Designing a minibinder against an Actinomycetes deaminase

The starting design is a largely helical, 78-residue minibinder: PRFSISLNLEDLKNMTMEEIIDKVAEVSEFFGISPKNARKILRDIKKKSGSKEEFIDSVKRFLVSYFGIDFDFADLFQ

Its target is an Actinomycetes deaminase, or possibly one domain of it: MSSYLDFFAEFAVTGMVLGVGLGSRPDDWPGTLGDDFHEASWTDHHLVRQFGFIDANFHDGSGEWICDHVNVRPGQMHRFDDMVPKAIGIRYGSFPRRLPFEDVANRLVGAGVEIHHVSRMNMACLEEYWIPEGKVMFSLISEYQREDFPALRLDDVWTATTTTGVDLRAEQLTRYR

A model of the two together, with the target as the first chain:
């Protein structure tokens, strides 16, 4: 039996959405999530495709676009009824308006997945939890964002993203639970 | 429906800190952050930064943390 928590836990340990992730091409994503997406270009060499609350990011360093990170934005689930792509809703069922991090963490800990709190906060604001297995960083609403995001609560997940360029040092990481 | 937006962030190193803030805030709505909130956060980062180099490093962290954007930023600051 699959649920929305299985979706986030599977993303945390695989870095993938329905089997697509790093190394994929732009066309792989509509083939999986449908063709209702928004697109933006950061530079001539960077492209993002947004399928509801899921962003696929691509870099063109060699003449073809290759996915180099994936971002899932549960902080946006409250905004519109269609933030969850249909293919995701079919597989995992209904999604809530908010995602308390503790619910995902309970699922991950129950599956024996390592979680590390990151203490490198040189910016105000988001608390970070690192999942080495999937190379996924969870960013959570902290007290500094309460009035900026009134639909969310302390320790709700704002975003979960893959990162290949994370520069984490061992002294910055504390085993969580 | 498909929409396309060009952000044109290729010249960030030639921008003042306020110009960088304005550019990032222009596109923040695509990532679910109002331009007002993005400006508020980025101006706080600017106030806490002791140099443009430190500010740019903090903006890179902002992009990862709030937008989920984690690519090589070298092209943005050439």
């Amino acid at each position: 039996m699959s649920s929305y928590l299985d979706f986030f836990a599977e993303f945390a340990v695989t870095g993938m959405v329905l089997g697509v992730g790093l190394g994929s091409r732009p066309d792989d994503w509509p083939g999986t999530l449908g063709d209702d997406f928004h697109e933006a270009s950061w530079t001539d060499h960077h492209l993002v495709r947004q399928f509801g609350f899921i962003d696929a990011n691509f870099h063109d360093g060699s003449g073809e676009w290759i996915c180099d990170h994936v971002n899932v934005r549960p902080g946006q689930m409250h905004r519109f009824d269609d933030m969850v792509p249909k293919a995701i809703g079919i597989r995992y069922g209904s999604f809530p308006r908010r995602l308390p991090f503790e619910d995902v963490a309970n699922r991950l800990v129950g599956a024996g997945v390592e979680i590390h709190h990151v203490s490198r906060m040189n910016m105000a604001c988001l608390e970070e939890y690192w999942i080495p297995e999937g190379k996924v960083m969870f960013s959570l609403i902290s007290e500094y964002q309460r009035e900026d995001f009134p639909a969310l609560r302390l320790d709700d997940v704002w975003t979960a993203t893959t990162t290949t360029g994370v520069d984490l040092r061992a002294e910055q990481l504390t085993r969580y639970r | 429906p498909r929409f396309s937006i060009s952000l044109n962030l290729e010249d960030l190193k030639n921008m003042t800190m306020e110009e960088i803030i304005d550019k990032v805030a222009e596109v923040s709505e695509f990532f679910g952050i109002s331009p007002k909130n993005a400006r508020k956060i980025l101006r706080d980062i600017k106030k806490k930064s002791g140099s443009k180099e430190e500010f740019i490093d903090s903006v890179k962290r902002f992009l990862v943390s709030y937008f989920g954007i984690d690519f090589d930023f070298a092209d943005l600051f050439q």

Every structure and every verdict on binding here comes from computation, not experiment.

The binder's N-terminal loop forms backbone hydrogen bonds with target Glu39, Ser41 and Trp42. Binder Val27, Phe31 and Phe71 gather around that tryptophan, while Phe30 lies on the neighbouring strand surface. Helix 3 reaches target Asp148, binder Tyr66 rests against target Cys125 and Leu126, and binder Asp70 hydrogen-bonds to target Thr163. Below, residues belong to the binder unless marked as the target's.

1. Valine in place of Phe3, leucine in place of Val64 and valine in place of Ala74 together outperform the start in silico. The pose shifts, and position 3 moves its backbone hydrogen bond from target Glu39 to Ser41. Leu64 settles against target Thr161 and Thr163, and Val74 against target His46, where the smaller originals made little contact. Fuller packing may explain the gain, though no mutation can be credited alone. All three enter the running best.

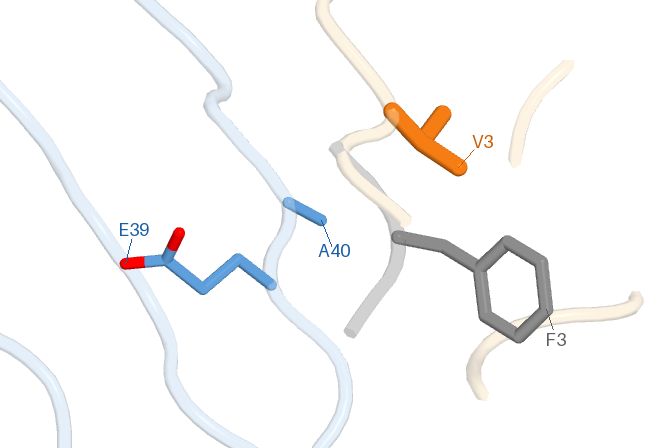
Valine (orange) in place of Phe3 (gray) near target Glu39 and Ala40 (blue), with the old binder laid onto the new pose. The close-ups each come from a single predicted structure, whose polar contacts are dashed; the text counts only contacts that most of the models share.

2. Alanine in place of Ser65 is predicted to be neutral. Removing the hydroxyl costs a hydrogen bond to target Glu128, but the contact with target Leu126 and the backbone bond to target Ser139 survive. The hydroxyl therefore seems to add little. The running best keeps serine.

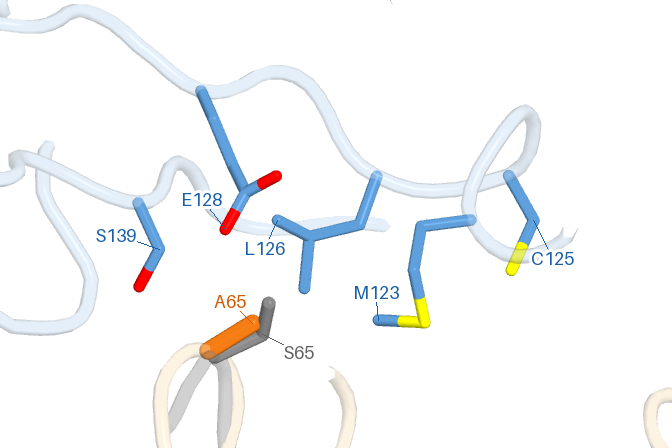
Alanine in place of Ser65, with target Leu126, Glu128 and Ser139.

3. With glutamate in place of Lys48, the modelled interaction gets stronger. Lysine lay against target Met123, whereas glutamate only grazes target Asn122, so its own contacts do not explain the result. The benefit may come from helix 3 settling differently: Ile41 and Ile45 now meet target Cys125, and Asp44 meets target Tyr144. Glu48 is carried forward.

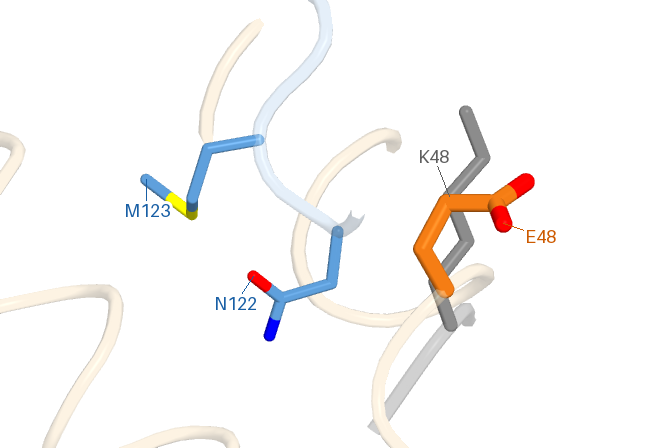
Glutamate in place of Lys48, with target Asn122 and Met123.

4. Leucine in place of Phe31, alanine in place of Gly32 and phenylalanine in place of Tyr66 are predicted to impair binding severely. Leu31 still touches target Trp42, and position 32 stays marginal, but neighbouring Phe30 loses contacts with target Val48 and Gln50. Without its hydroxyl, position 66 gives up hydrogen bonds to target Cys125 and Ser142. Either region could be responsible, and nothing is kept.

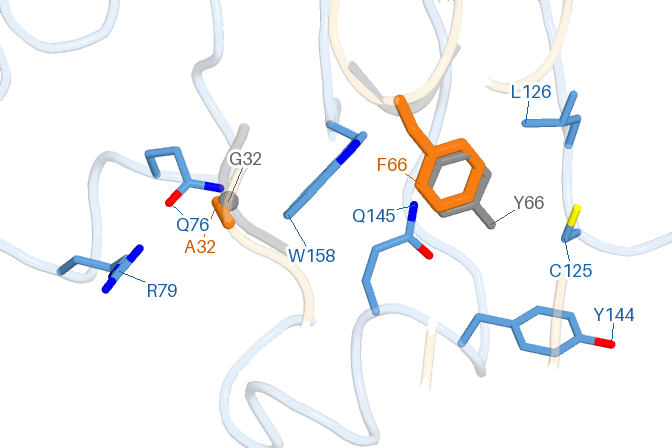
Phenylalanine in place of Tyr66 and alanine in place of Gly32, with target Gln76, Cys125, Leu126 and Trp158.

5. A variant with tyrosine in place of Val3, isoleucine in place of Ser58 and histidine in place of Asp70 greatly underperforms the running best in silico. Position 3's backbone bond slips from target Ser41 back to Glu39, and position 58 leaves target Met123. His70 stays beside target His69 but lacks aspartate's hydrogen bonds to it and to target Thr163. The losses cannot be weighed separately, and the set is dropped.

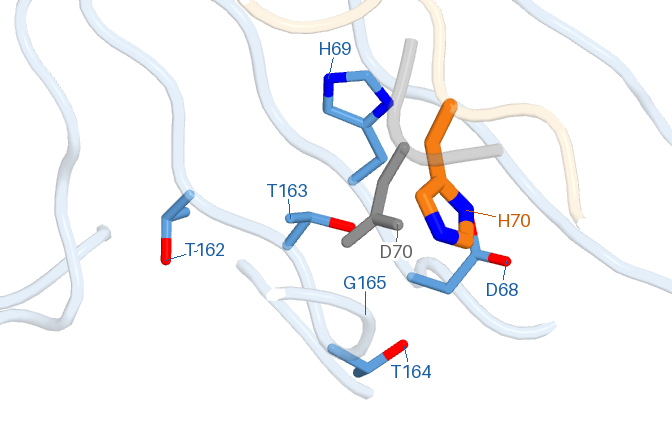
Histidine in place of Asp70, with target His69, Thr163 and Gly165.

6. Tryptophan in place of Val3, leucine in place of Asp70 and leucine in place of Phe77 are predicted to be strongly deleterious and are discarded. The variant cannot be placed reliably, so its contacts are unknown. Leucine cannot reproduce Asp70's side-chain bond to target Thr163, and tryptophan may be too bulky beside target Ala40, but these explanations are inferences from chemistry.

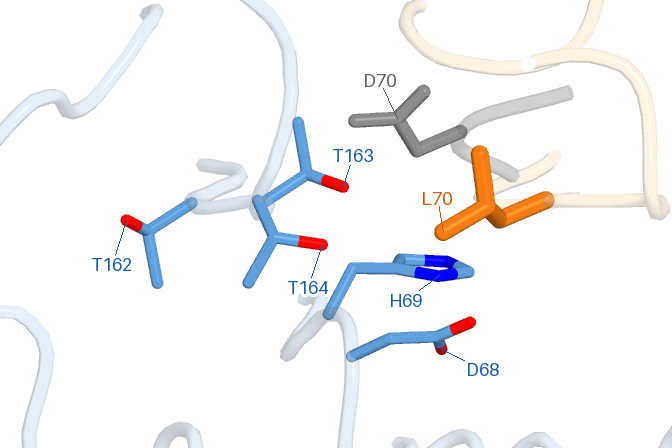
Leucine in place of Asp70, with target His69, Thr163 and Thr164.

7. Histidine in place of Arg2, leucine in place of Ile5 and leucine in place of Phe73 are predicted to improve binding. Position 2 trades a salt bridge with target Glu39 for a hydrogen bond to target Ser41. Leu5 adds a backbone bond to that serine while staying on target Trp42. Leu73 keeps phenylalanine's contacts with target Asp68, His69 and Thr164. Better pairing along the N-terminal loop is a plausible cause, and all three join the running best.

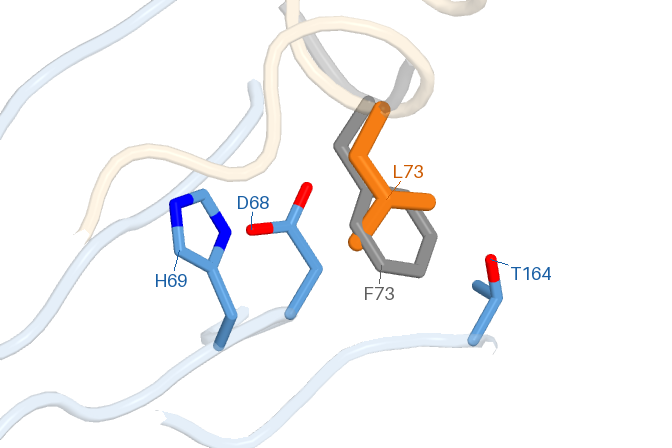
Leucine in place of Phe73, with target Asp68, His69 and Thr164.

8. With leucine in place of Ile41, threonine in place of Gly68 and asparagine in place of Asp72, the modelled interaction gets much weaker. No dependable pose emerges to explain why. Previously, Ile41 lay against target Cys125 and Tyr144, Gly68 skimmed target Asn71 and Thr161, and Asp72 sat near the like-charged target Asp167. Crowding at position 68 or a poorer fit at 41 might outweigh any relief of repulsion. None is retained.

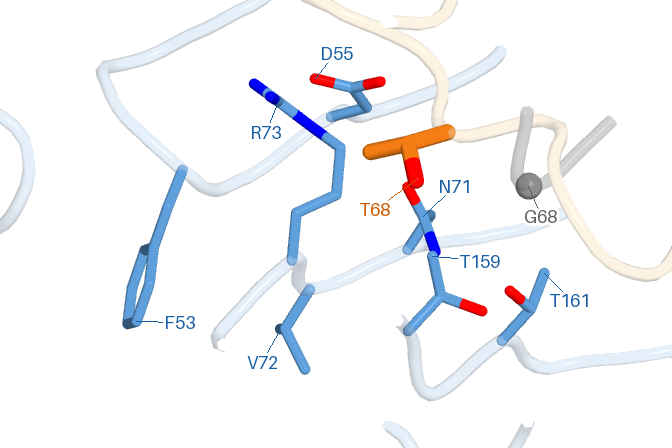
Threonine in place of Gly68, laid onto the earlier design's pose, with target Asn71, Thr159 and Thr161.

9. Alanine in place of Ser65, tried on the updated running best, leaves predicted binding about the same. The hydrogen bond to target Glu128 goes again, the backbone bond to target Thr159 remains, and alanine touches target Leu126. This supports the idea of a dispensable hydroxyl, though serine stays.

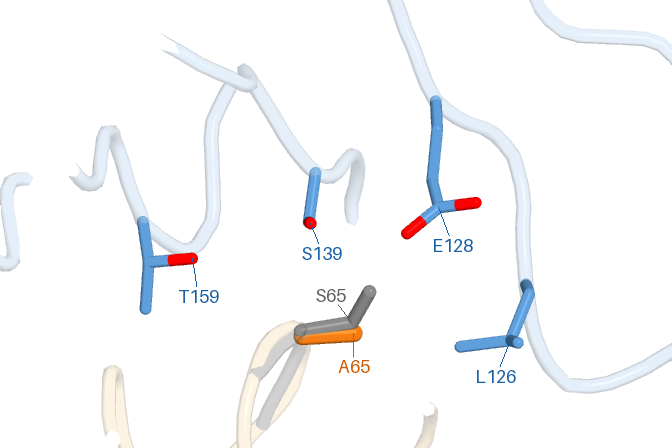
Alanine in place of Ser65, with target Leu126, Glu128 and Thr159.

10. Lysine in place of Asn37, phenylalanine in place of Tyr66 and threonine in place of Phe67 roughly match the running best in silico. Lys37 stays on target Asp148. Phe66 loses the hydroxyl's bonds but reaches target Phe149, and Thr67 exchanges contact with target Trp42 for a backbone bond to target Asn71. Losing the Tyr66 hydroxyl thus appears tolerable, at least in this combination. The running best is unchanged.

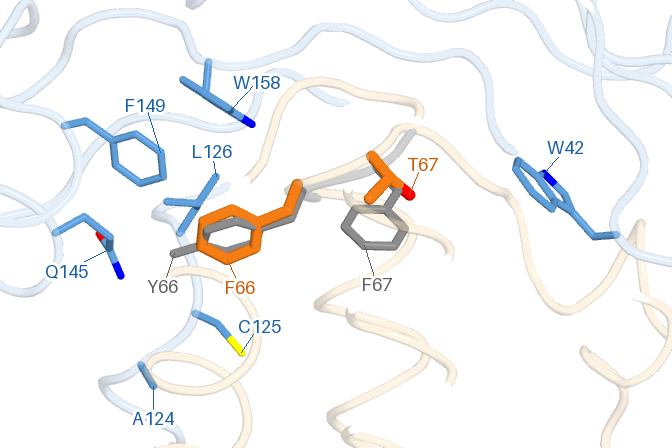
Phenylalanine in place of Tyr66 and threonine in place of Phe67, with target Trp42, Leu126, Gln145 and Phe149.

11. Isoleucine in place of Glu48, leucine in place of Val74 and glutamate in place of Gln78 are predicted to be deleterious. Their own contacts explain little: Ile48 rests on target Asn122, Leu74 keeps target Trp42 and His46, and Glu78 keeps target Thr43. Ile41 does lose the contact with target Cys125 that arrived with Glu48, hinting that this earlier gain is partly undone. The mutations are set aside.

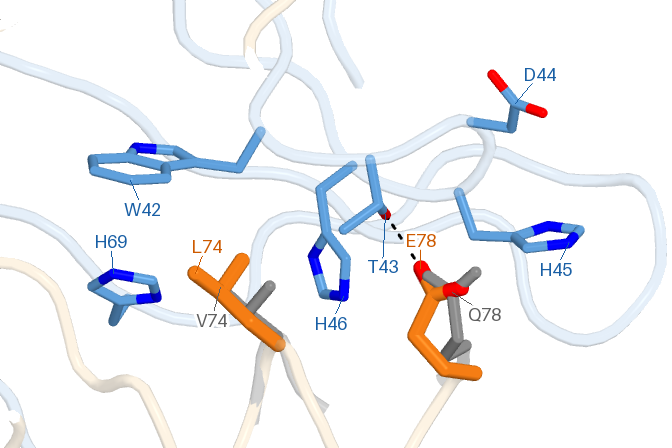
Leucine in place of Val74 and glutamate in place of Gln78, with target Trp42, Thr43 and His46.

12. Phenylalanine in place of Pro1, tyrosine in place of Phe30 and methionine in place of Leu73 underperform in silico and are not kept. Phe30 covered target His38, Glu39, Ala40, Val48 and Gln50, but tyrosine merely brushes the last, suggesting that its hydroxyl fits poorly. Met73 also loses target His69 and Thr164, and the N-terminal loop sheds backbone bonds, so the cause may be shared.

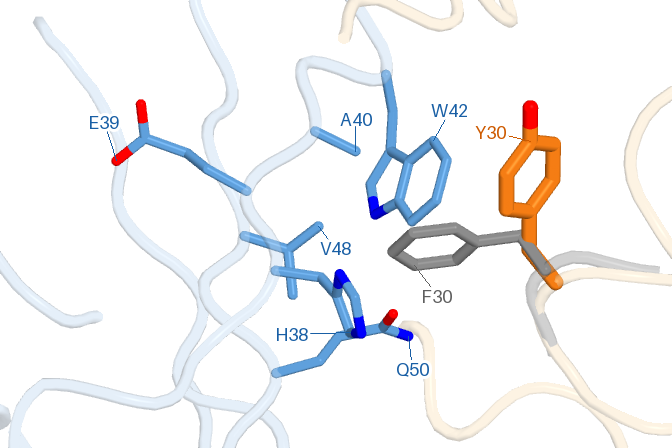
Tyrosine in place of Phe30, with target His38, Ala40, Val48 and Gln50.

13. With threonine in place of Val27, valine in place of Ile33 and aspartate in place of Asn37, the modelled interaction holds about steady. Thr27 and Val33 draw back from target Trp42 and Trp158 respectively, and Asp37 puts a negative charge beside target Asp148. A new salt bridge from Lys40 to that target aspartate may compensate. The running best stands.

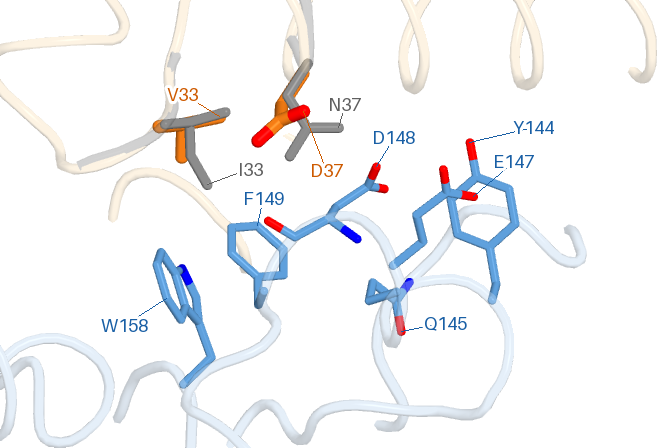
Aspartate in place of Asn37 and valine in place of Ile33, with target Asp148 and Trp158.

14. Tyrosine in place of Ser65, tryptophan in place of Phe67 and histidine in place of Gln78 are predicted to impair binding sharply. Tyr65 swaps serine's bond to target Glu128 for contact with target Met137 and Thr161. Trp67 leaves target Trp42, and His78 loses the hydrogen bond to target Thr43. The pose shifts, perhaps to accommodate the larger rings, and Val27 also comes off target Trp42. All three are dropped.

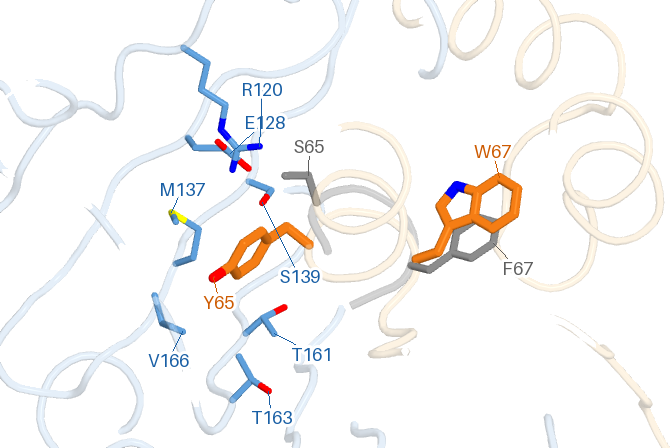
Tyrosine in place of Ser65 and tryptophan in place of Phe67, with target Glu128, Met137 and Thr161.

15. Glutamine in place of Phe31, glutamine in place of Asn37 and leucine in place of Phe77 underperform by a wide margin in silico. Gln37 and Leu77 remain on target Asp148 and His59 respectively. Gln31 gains a backbone bond to target Gln76 but abandons target Trp42, while Val27 and Phe30 lose contacts too. A polar side chain disrupting this hydrophobic cluster is a likely explanation, though it is not tested alone. Nothing is carried forward.

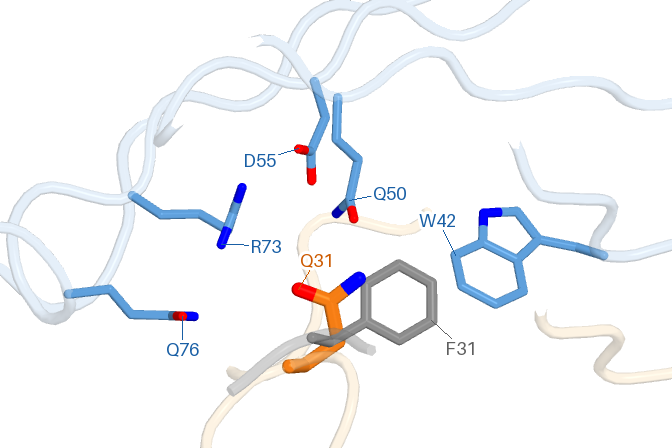
Glutamine in place of Phe31, with target Trp42, Gln50 and Gln76.

The best design overall comes from trial 7 and far outperforms the start in silico, with a confidently predicted interface. It carries His2, Val3, Leu5, Glu48, Leu64, Leu73 and Val74.

Final sequence: PHVSLSLNLEDLKNMTMEEIIDKVAEVSEFFGISPKNARKILRDIKKESGSKEEFIDSVKRFLLSYFGIDFDLVDLFQ

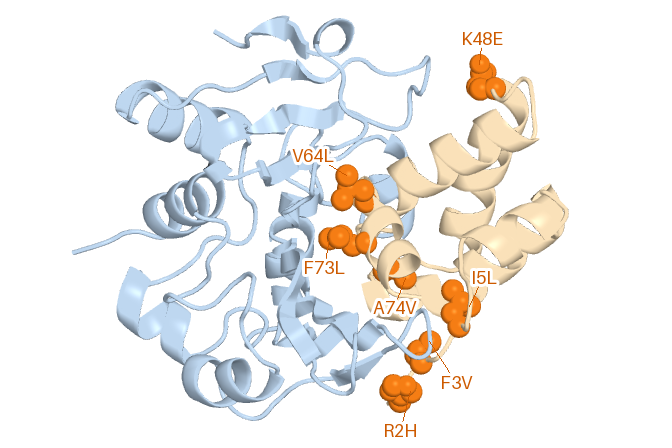
The final complex, with the target pale blue, the binder pale orange and side chains that differ from the start as orange spheres.

For this target, the predictions favor a hydrophobic cluster around target Trp42, including binder Phe31 and Val74, with Phe30 spread over the adjacent strands. They also favor an N-terminal loop that pairs its backbone with target Ser41 and Trp42, with aliphatic residues at positions 3 and 5. Near target Thr163, they prefer leucine at 64 and a hydrogen-bonding aspartate at 70. An aromatic ring at 66 covers target Leu126 and Gln145, while 65 accepts either serine or alanine. Glutamate at 48 is the only gain isolated to a single mutation, and it seems to act indirectly.

The predictions argue against bulky aromatics at 3 or 65, tyrosine at 30, tryptophan at 67, threonine at 68, and the replacements tried for Phe31, Asp70 and Phe77. Those warnings all come from combined mutations, so each is tentative for the individual position.